The target is the peptidase M23 domain-containing protein of Tetzosporium hominis.

Target sequence: MVLPGPLRSAAIITLSKNNEPFEVRAAMSGTVTNIIEDEFIGDAVVLSHENGMETYYRSVTKIKVAIGDEVAQGDAMATSSTNHWNTTAGNHLLFEVKENGQYINPAKYIAF

Starting minibinder sequence: QTININVELIKKDPDLKVTGITVEATRKEKGGYYFYTFYYTFDLIDKDGNEETRTIKVSQLVPADDDDDDTLTFSDTIYL

Computed backbone of the complex, before any changes:
Amino acid sequence: MVLPGPLRSAAIITLSKNNEPFEVRAAMSGTVTNIIEDEFIGDAVVLSHENGMETYYRSVTKIKVAIGDEVAQGDAMATSSTNHWNTTAGNHLLFEVKENGQYINPAKYIAF
Amino acid sequence: QTININVELIKKDPDLKVTGITVEATRKEKGGYYFYTFYYTFDLIDKDGNEETRTIKVSQLVPADDDDDDTLTFSDTIYL
Repeated sequence: MVLPGPLRSAAIITLSKNNEPFEVRAAMSGTVTNIIEDEFIGDAVVLSHENGMETYYRSVTKIKVAIGDEVAQGDAMATSSTNHWNTTAGNHLLFEVKENGQYINPAKYIAF
Repeated sequence: QTININVELIKKDPDLKVTGITVEATRKEKGGYYFYTFYYTFDLIDKDGNEETRTIKVSQLVPADDDDDDTLTFSDTIYL
């Protein structure tokens, strides 16, 4: 396994609600394909969607979906959390979008 | 079958040194899918010389059709 050098993720959006825990909801309908357990940046849920699209919900806790679950847009999946990665952001969600394996600007996929 | 694991590392502190990476993978078949679990262990040294170990567990669903490929590639982004 050859590791790439440090490459910056192209886009990540930090979402917060007055430093309060908030319910993390699916930005669009999809299937839970990954669950990530990481004490440093917090846990994460990954949804797969049509057309090679994936959404990443990082810095979460209390995940209530499982791999293989189908979720509808707006379904609650987890709770936002603090993490050790960005201690000054307080309680927040880190949101990322991949298209065909490449991180893209997530701003146009933020839920209404 | 070949399993490729691509890992992108994003460090909060660019002076954090990664001195070791270990990955263990397991697989379980269920209902037309394979459930892969990757256990990452990172050995780290910060700028002050303090040693630290971090572990990350990634569970991933693979449809059985995709698992039949000659090469199966997994990509993960790890925040350190």

All structures and outcomes here are computed, with the effect of each change inferred from a modelled interface rather than measured.

## Mutant 1: E8K+K57R

With E8K+K57R, computed binding goes down relative to the starting design. On binder strand 4, R57 keeps the lysine's backbone hydrogen bond, packing and salt bridge with target E37. On strand 1, E8 grazes target R8, S9 and Y103, whereas K8 finds no steady partner. Binder S59 also loses contact with target I67. A positive charge near target R8 may be unfavorable, though the two changes are not separated.

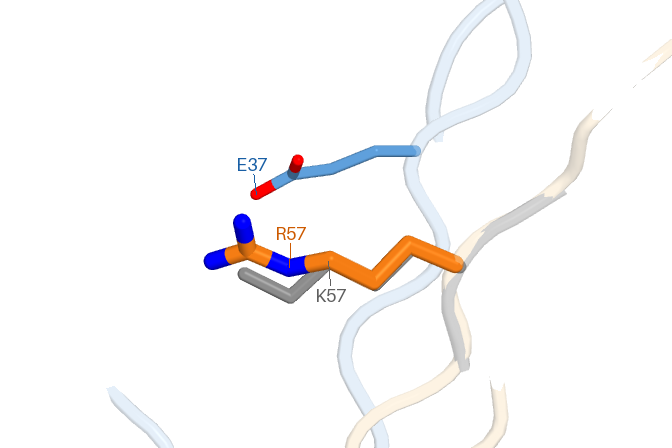
K57R beside target E37, with the old side chain in gray, the new one in orange and the target in blue. Each close-up shows one of several predicted models, with close polar atoms joined by dashes; the text counts only contacts that most of the models share.

## Mutant 2: I5Q+V58S+Q60M+L61Q

Predicted affinity is much lower for I5Q+V58S+Q60M+L61Q, and the model cannot place the binder reliably. I5 has no stable contact, but the other three lie on strand 4: V58 rests on target I36, Q60 hydrogen-bonds to target N34, and L61 lies against target T33 and I67. Making two greasy contacts polar and a polar one greasy plausibly mismatches this surface.

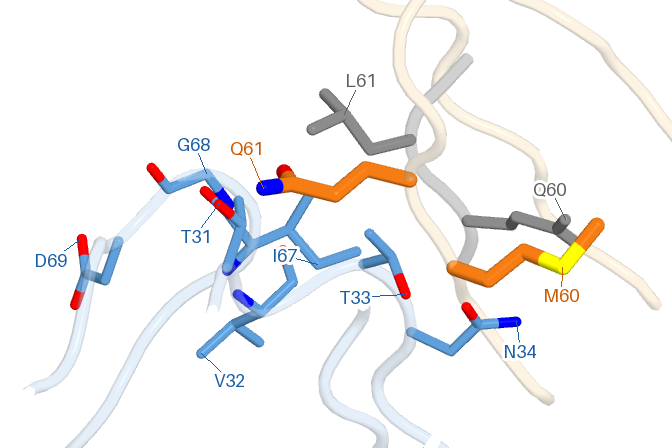
Q60M and L61Q, overlaid on the earlier pose, near target T33, N34 and I67.

## Mutant 3: V58A

V58A alone is expected to reduce affinity sharply. Alanine still touches target I36, but binder S59 leaves target I67 and binder Q60 loses its hydrogen bond to target N34. Valine offers more nonpolar surface and favors a strand conformation, so it probably steadies the neighboring contacts as well as its own.

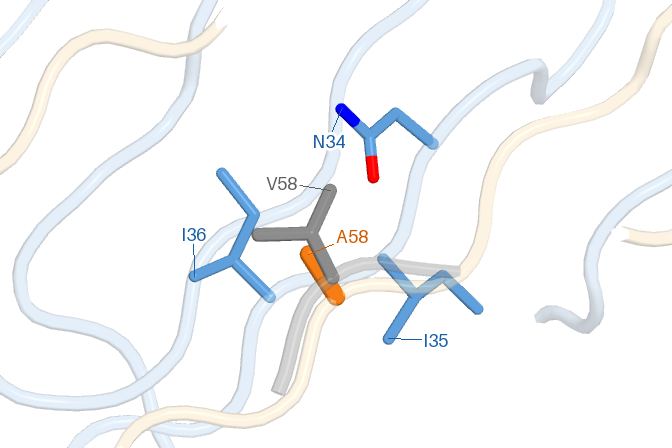
V58A with target N34, I35 and I36.

## Mutant 4: R54K

Computed binding drops steeply with R54K, and no trustworthy pose remains. In the starting design, this strand 4 arginine lies against target F40. Its flat guanidinium group can stack on an aromatic ring in a way that lysine's amine cannot, which may be why keeping the charge is insufficient.

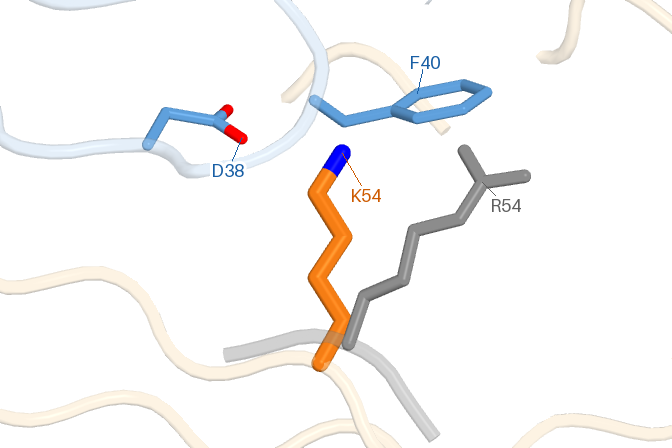
R54K near target D38 and F40.

## Mutant 5: K11G

K11G leaves predicted affinity essentially unchanged. This strand 1 position only brushes target W85, with either lysine or glycine, so the side chain appears to contribute little. The starting design remains the current lead.

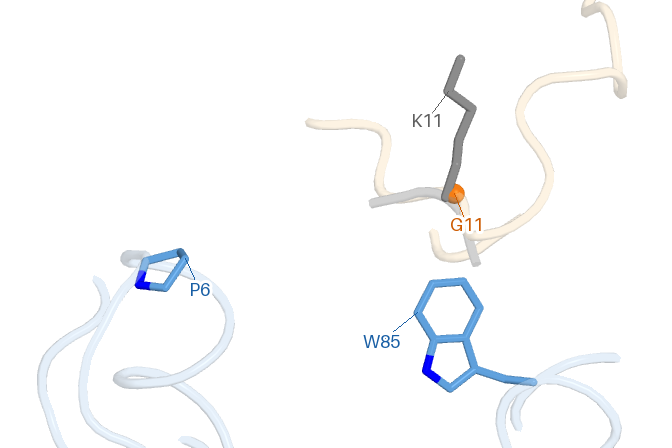
K11G near target P6 and W85.

## Mutant 6: K11F

K11F is also level with the current lead by the score. Phenylalanine could in principle stack on target W85, but it makes only the same glancing contact. Position 11 seems poorly placed to use a larger side chain.

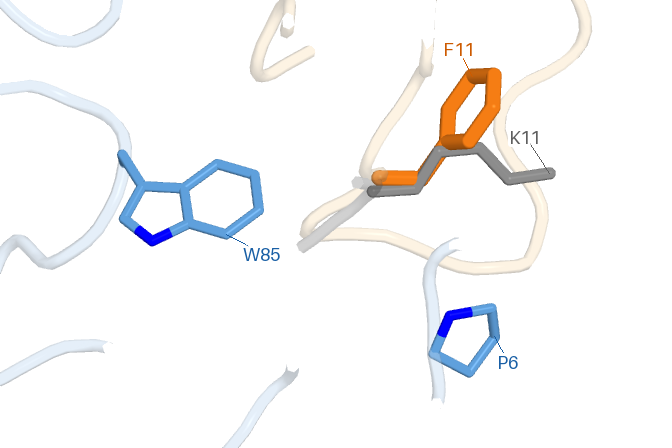
K11F near target P6 and W85.

## Mutant 7: I21V+F35Y

Computed binding goes up with I21V+F35Y, which becomes the current lead. Position 21, on strand 2, has no steady target contact before or after. On strand 3, tyrosine sits against target I67 as phenylalanine does, keeping an aromatic face on that hydrophobic loop residue. These contacts do not explain the gain, and neither change can be credited alone.

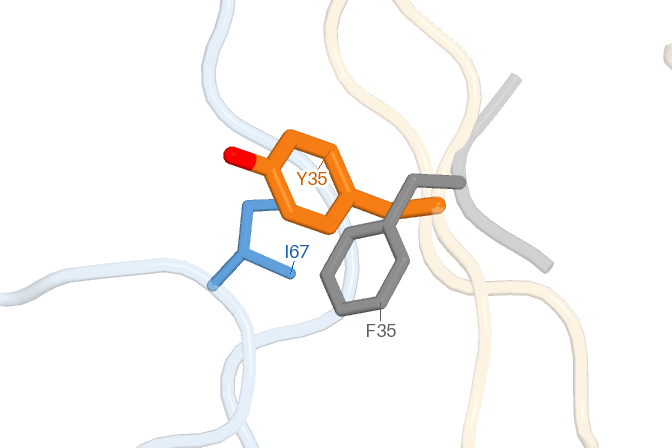
F35Y beside target I67.

## Mutant 8: Y33E+T55I+I56A+Q60N

Y33E+T55I+I56A+Q60N is far inferior to the current lead by the score. Binder Y33, on strand 3, covers target G68, and glutamate gives up that contact. On strand 4, I55 stays marginal near target E37 and D38, A56 still meets target D38, and N60 keeps the hydrogen bond to target N34. Binder S59 loses target I67, while binder L80 gains a backbone hydrogen bond to target W85. Losing the ring at 33 and the branched side chain at 56 may both matter.

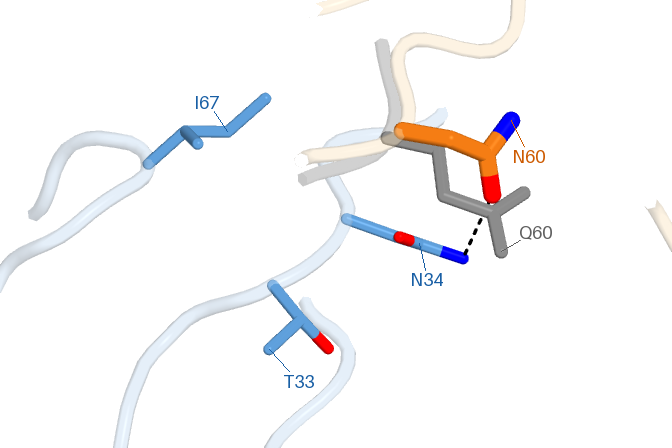
Q60N with target T33, N34 and I67.

## Mutant 9: K12R+K30I+R54I+I56L

Predicted affinity falls a long way with K12R+K30I+R54I+I56L, and the binder's placement becomes uncertain. In the current lead, loop residue K12 touches target W85 and hydrogen-bonds to its backbone, while K30 on strand 2 bonds to the backbone of target I67. R54 and I56 lie on target F40 and D38. Isoleucine can replace neither the hydrogen bond at 30 nor the arginine's flat face at 54, but blame cannot be apportioned.

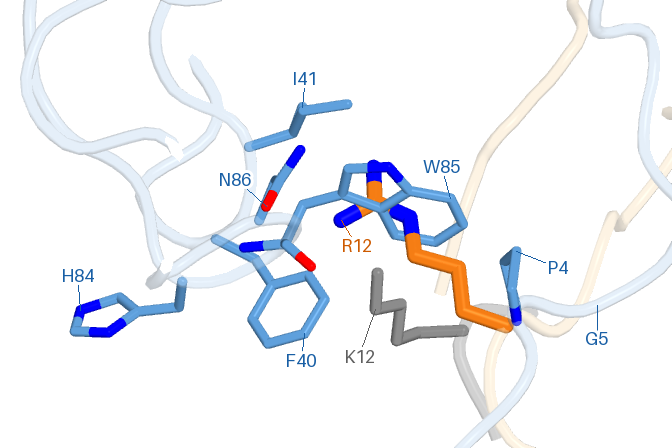
K12R, overlaid on the earlier pose, near target F40, I41, H84, W85 and N86.

## Mutant 10: K12E

K12E is expected to reduce affinity greatly. Glutamate still touches target W85 but loses the hydrogen bond to its backbone. Added contacts from binder T77 to target Y103 and from binder L80 to target W85 do not compensate. A carboxylate cannot donate to a backbone carbonyl and is a poorer partner for a tryptophan ring, so the charge reversal is a likely cause.

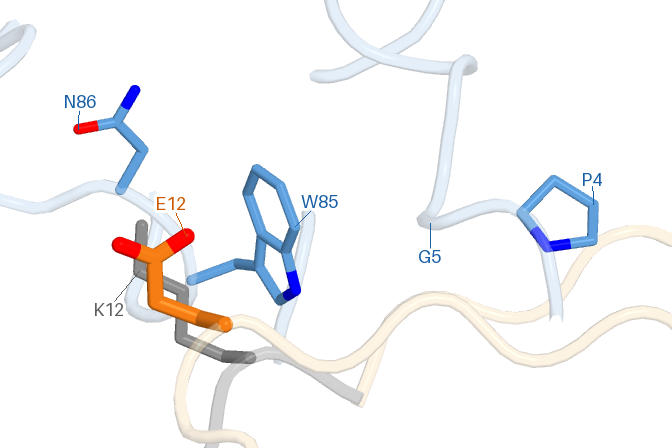
K12E with target P4, G5, W85 and N86.

## Mutant 11: I56V

I56V makes no appreciable difference to computed binding and is not kept. Valine rests on target D38 just as isoleucine does. Both are beta-branched and suit a strand, and isoleucine's extra carbon seems dispensable.

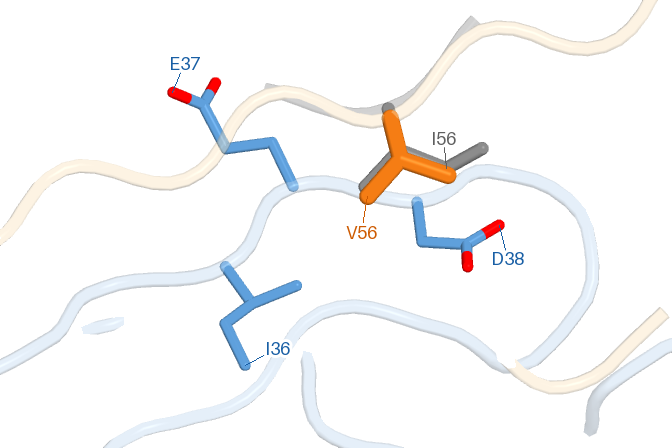
I56V beside target I36, E37 and D38.

## Mutant 12: E8V+K57M+T77V+Y79I

For E8V+K57M+T77V+Y79I, predicted affinity is far lower and no dependable pose emerges. In the current lead, binder E8 and K57 form salt bridges with target R8 and E37. On strand 5, T77 hydrogen-bonds to target Y103, and Y79 bonds to target R8 and E96 while nestling among target I12, I41, R58 and W85. None of the nonpolar replacements can make those polar side-chain interactions, which probably accounts for the loss.

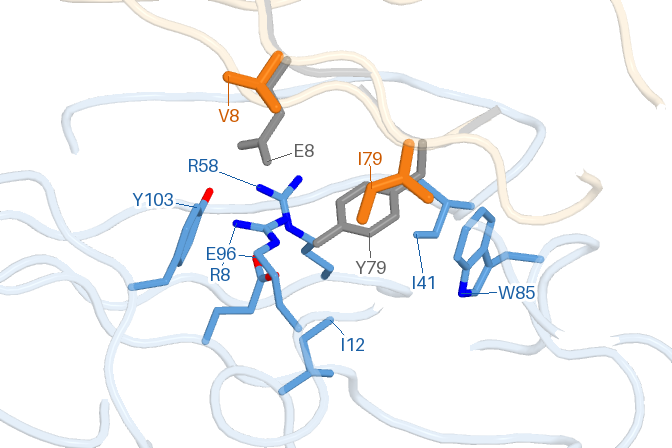
Y79I and E8V, overlaid on the earlier pose, among target R8, I12, I41, R58, W85, E96 and Y103.

## Mutant 13: I10T+Y33G+R54Y+L61I

I10T+Y33G+R54Y+L61I sends computed binding sharply down, again without a credible pose. The changes span the interface: binder I10 touches target R8 and W85, Y33 covers target G68, R54 meets target F40, and L61 sits on target T33 and I67. Threonine and glycine remove nonpolar surface, and glycine may weaken strand 3, though any of the four could contribute.

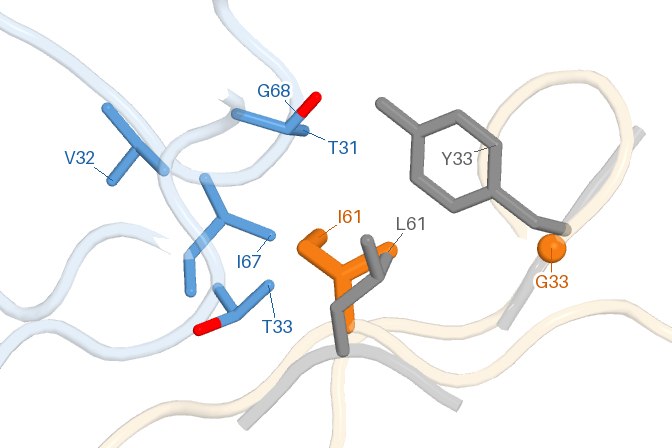
L61I and Y33G, overlaid on the earlier pose, near target T33, I67 and G68.

## Mutant 14: L61M

L61M is expected to enhance affinity and becomes the current lead. The backbone hydrogen bond to target T33 persists, while side-chain packing shifts from target T33 and I67 to I67 and G68. Methionine is longer and more flexible than leucine, which may let it settle better against this loop. Elsewhere, binder T77 gains packing on target Y103 and binder S59 loses target I67, so that S59 contact is evidently not essential.

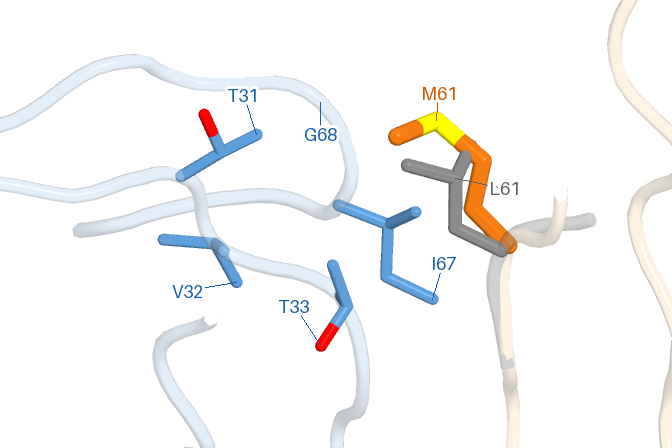
L61M with target T33, I67 and G68.

## Mutant 15: R54N+Y79F

R54N+Y79F is inferior to the current lead by the score. The short asparagine hardly reaches target F40. F79 keeps the ring's contacts with target I12, I41, R58 and W85 but, lacking a hydroxyl, loses the hydrogen bonds to target R8 and E96. Binder T77 also stops packing against target Y103. Either change could be responsible, and the contacts do not explain why this loss is milder than with R54K.

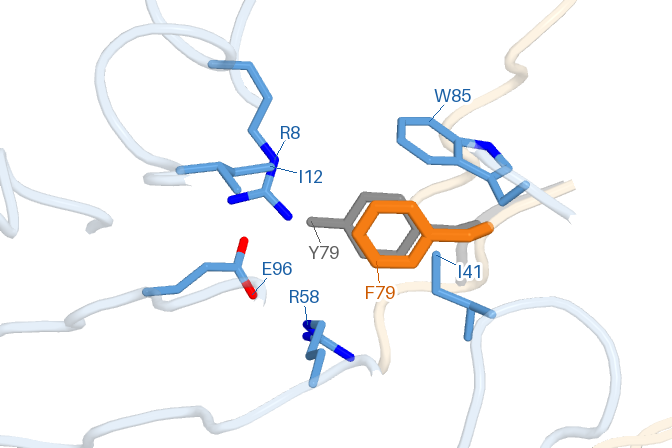
Y79F among target R8, I12, I41, R58, W85 and E96.

## Mutant 16: I56V

Repeated on the lead that carries M61, I56V again leaves predicted affinity about where it was and is not adopted. Contact with target D38 is preserved, supporting the view that either branched residue serves here.

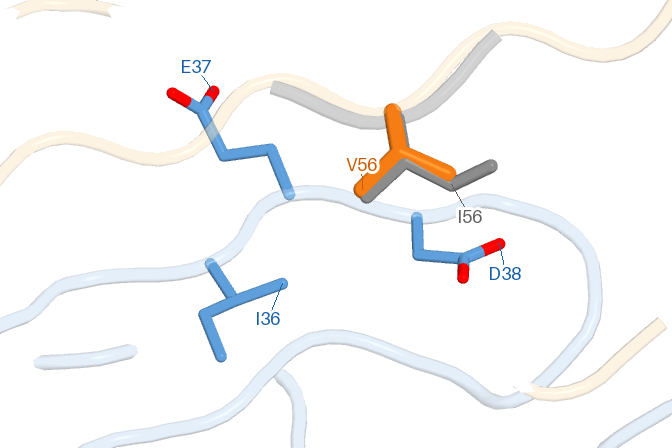
I56V alongside target I36, E37 and D38.

## Mutant 17: K57R+S59Y+T77D+Y79N

Computed binding is much weaker with K57R+S59Y+T77D+Y79N, and the model finds no convincing arrangement. Binder K57 and S59 normally pair with the backbones of target E37 and I35, while T77 and Y79 engage target Y103 and the pocket by target W85. Arginine preserves the contacts at 57 in mutant 1, so suspicion falls more on the bulk at 59, the charge at 77 and the missing ring at 79.

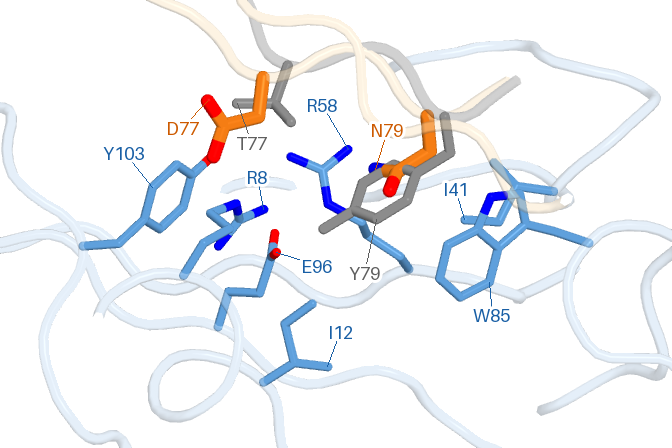
Y79N and T77D, overlaid on the earlier pose, among target R8, I41, R58, W85, E96 and Y103.

## Mutant 18: L9F+I10M+E51K+I56V

Predicted affinity is higher with L9F+I10M+E51K+I56V, which becomes the current lead. On strand 1, M10 keeps isoleucine's packing on target R8 but trades packing on target W85 for a backbone hydrogen bond to it. Binder Y79 shifts from target I12 to L94. Positions 9 and 51 have no steady target contact before or after, and V56 stays on target D38. Since I56V is neutral alone, the gain probably comes from among the other three, perhaps through an adjustment around W85.

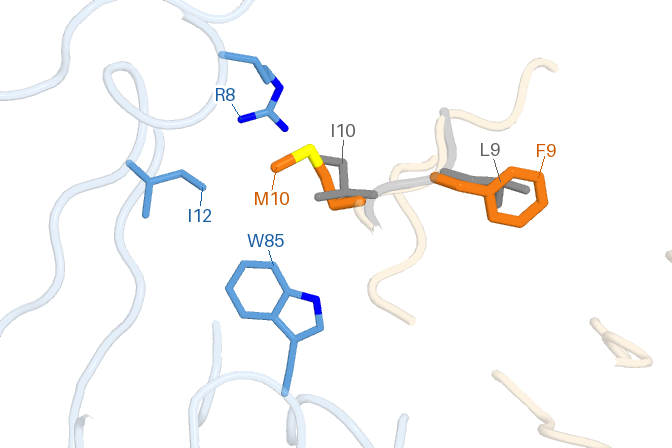
I10M and L9F near target R8, I12 and W85.

## What this target wants

Mutant 18 is the best design overall, carrying L9F+I10M+I21V+F35Y+E51K+I56V+L61M. Its predicted affinity is far higher than that of the start, and its interface is modelled with confidence.

Final sequence: QTININVEFMKKDPDLKVTGVTVEATRKEKGGYYYYTFYYTFDLIDKDGNKETRTVKVSQMVPADDDDDDTLTFSDTIYL

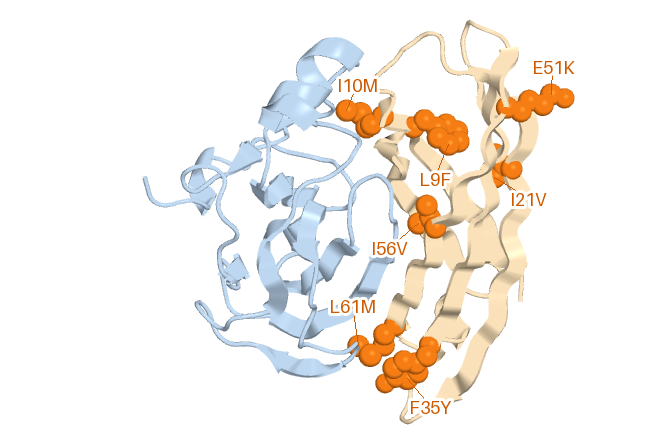
The final complex, with the target in pale blue, the binder in pale orange and side chains that differ from the start as orange spheres.

The predictions favor a binder that extends the target's sheet, with the backbones of binder 57, 59 and 61 bonded to target E37, I35 and T33. Along that strand they favor arginine at 54 against target F40, valine or isoleucine at 56, a positive residue at 57 for target E37, valine at 58 on target I36, and an amide at 60 for target N34. Methionine is preferred to leucine at 61, against target I67 and G68, and the best design also places a tyrosine at 35 on I67.

Around target W85, the favored binder keeps Y79, with its ring in the pocket and its hydroxyl on target E96, and has lysine at 12 and a nonpolar residue at 10. Binder E8 pairs with target R8, and binder T77 with target Y103. Support for 8, 10, 57, 60, 77 and 79 comes only from contacts and combined changes, while position 11 appears permissive.

The clearest changes to avoid are V58A, R54K and K12E, each predicted to be very costly alone. Removing the aromatic ring at binder 33 or 79, or replacing the polar contacts wholesale with hydrophobic residues, also accompanies large computed losses.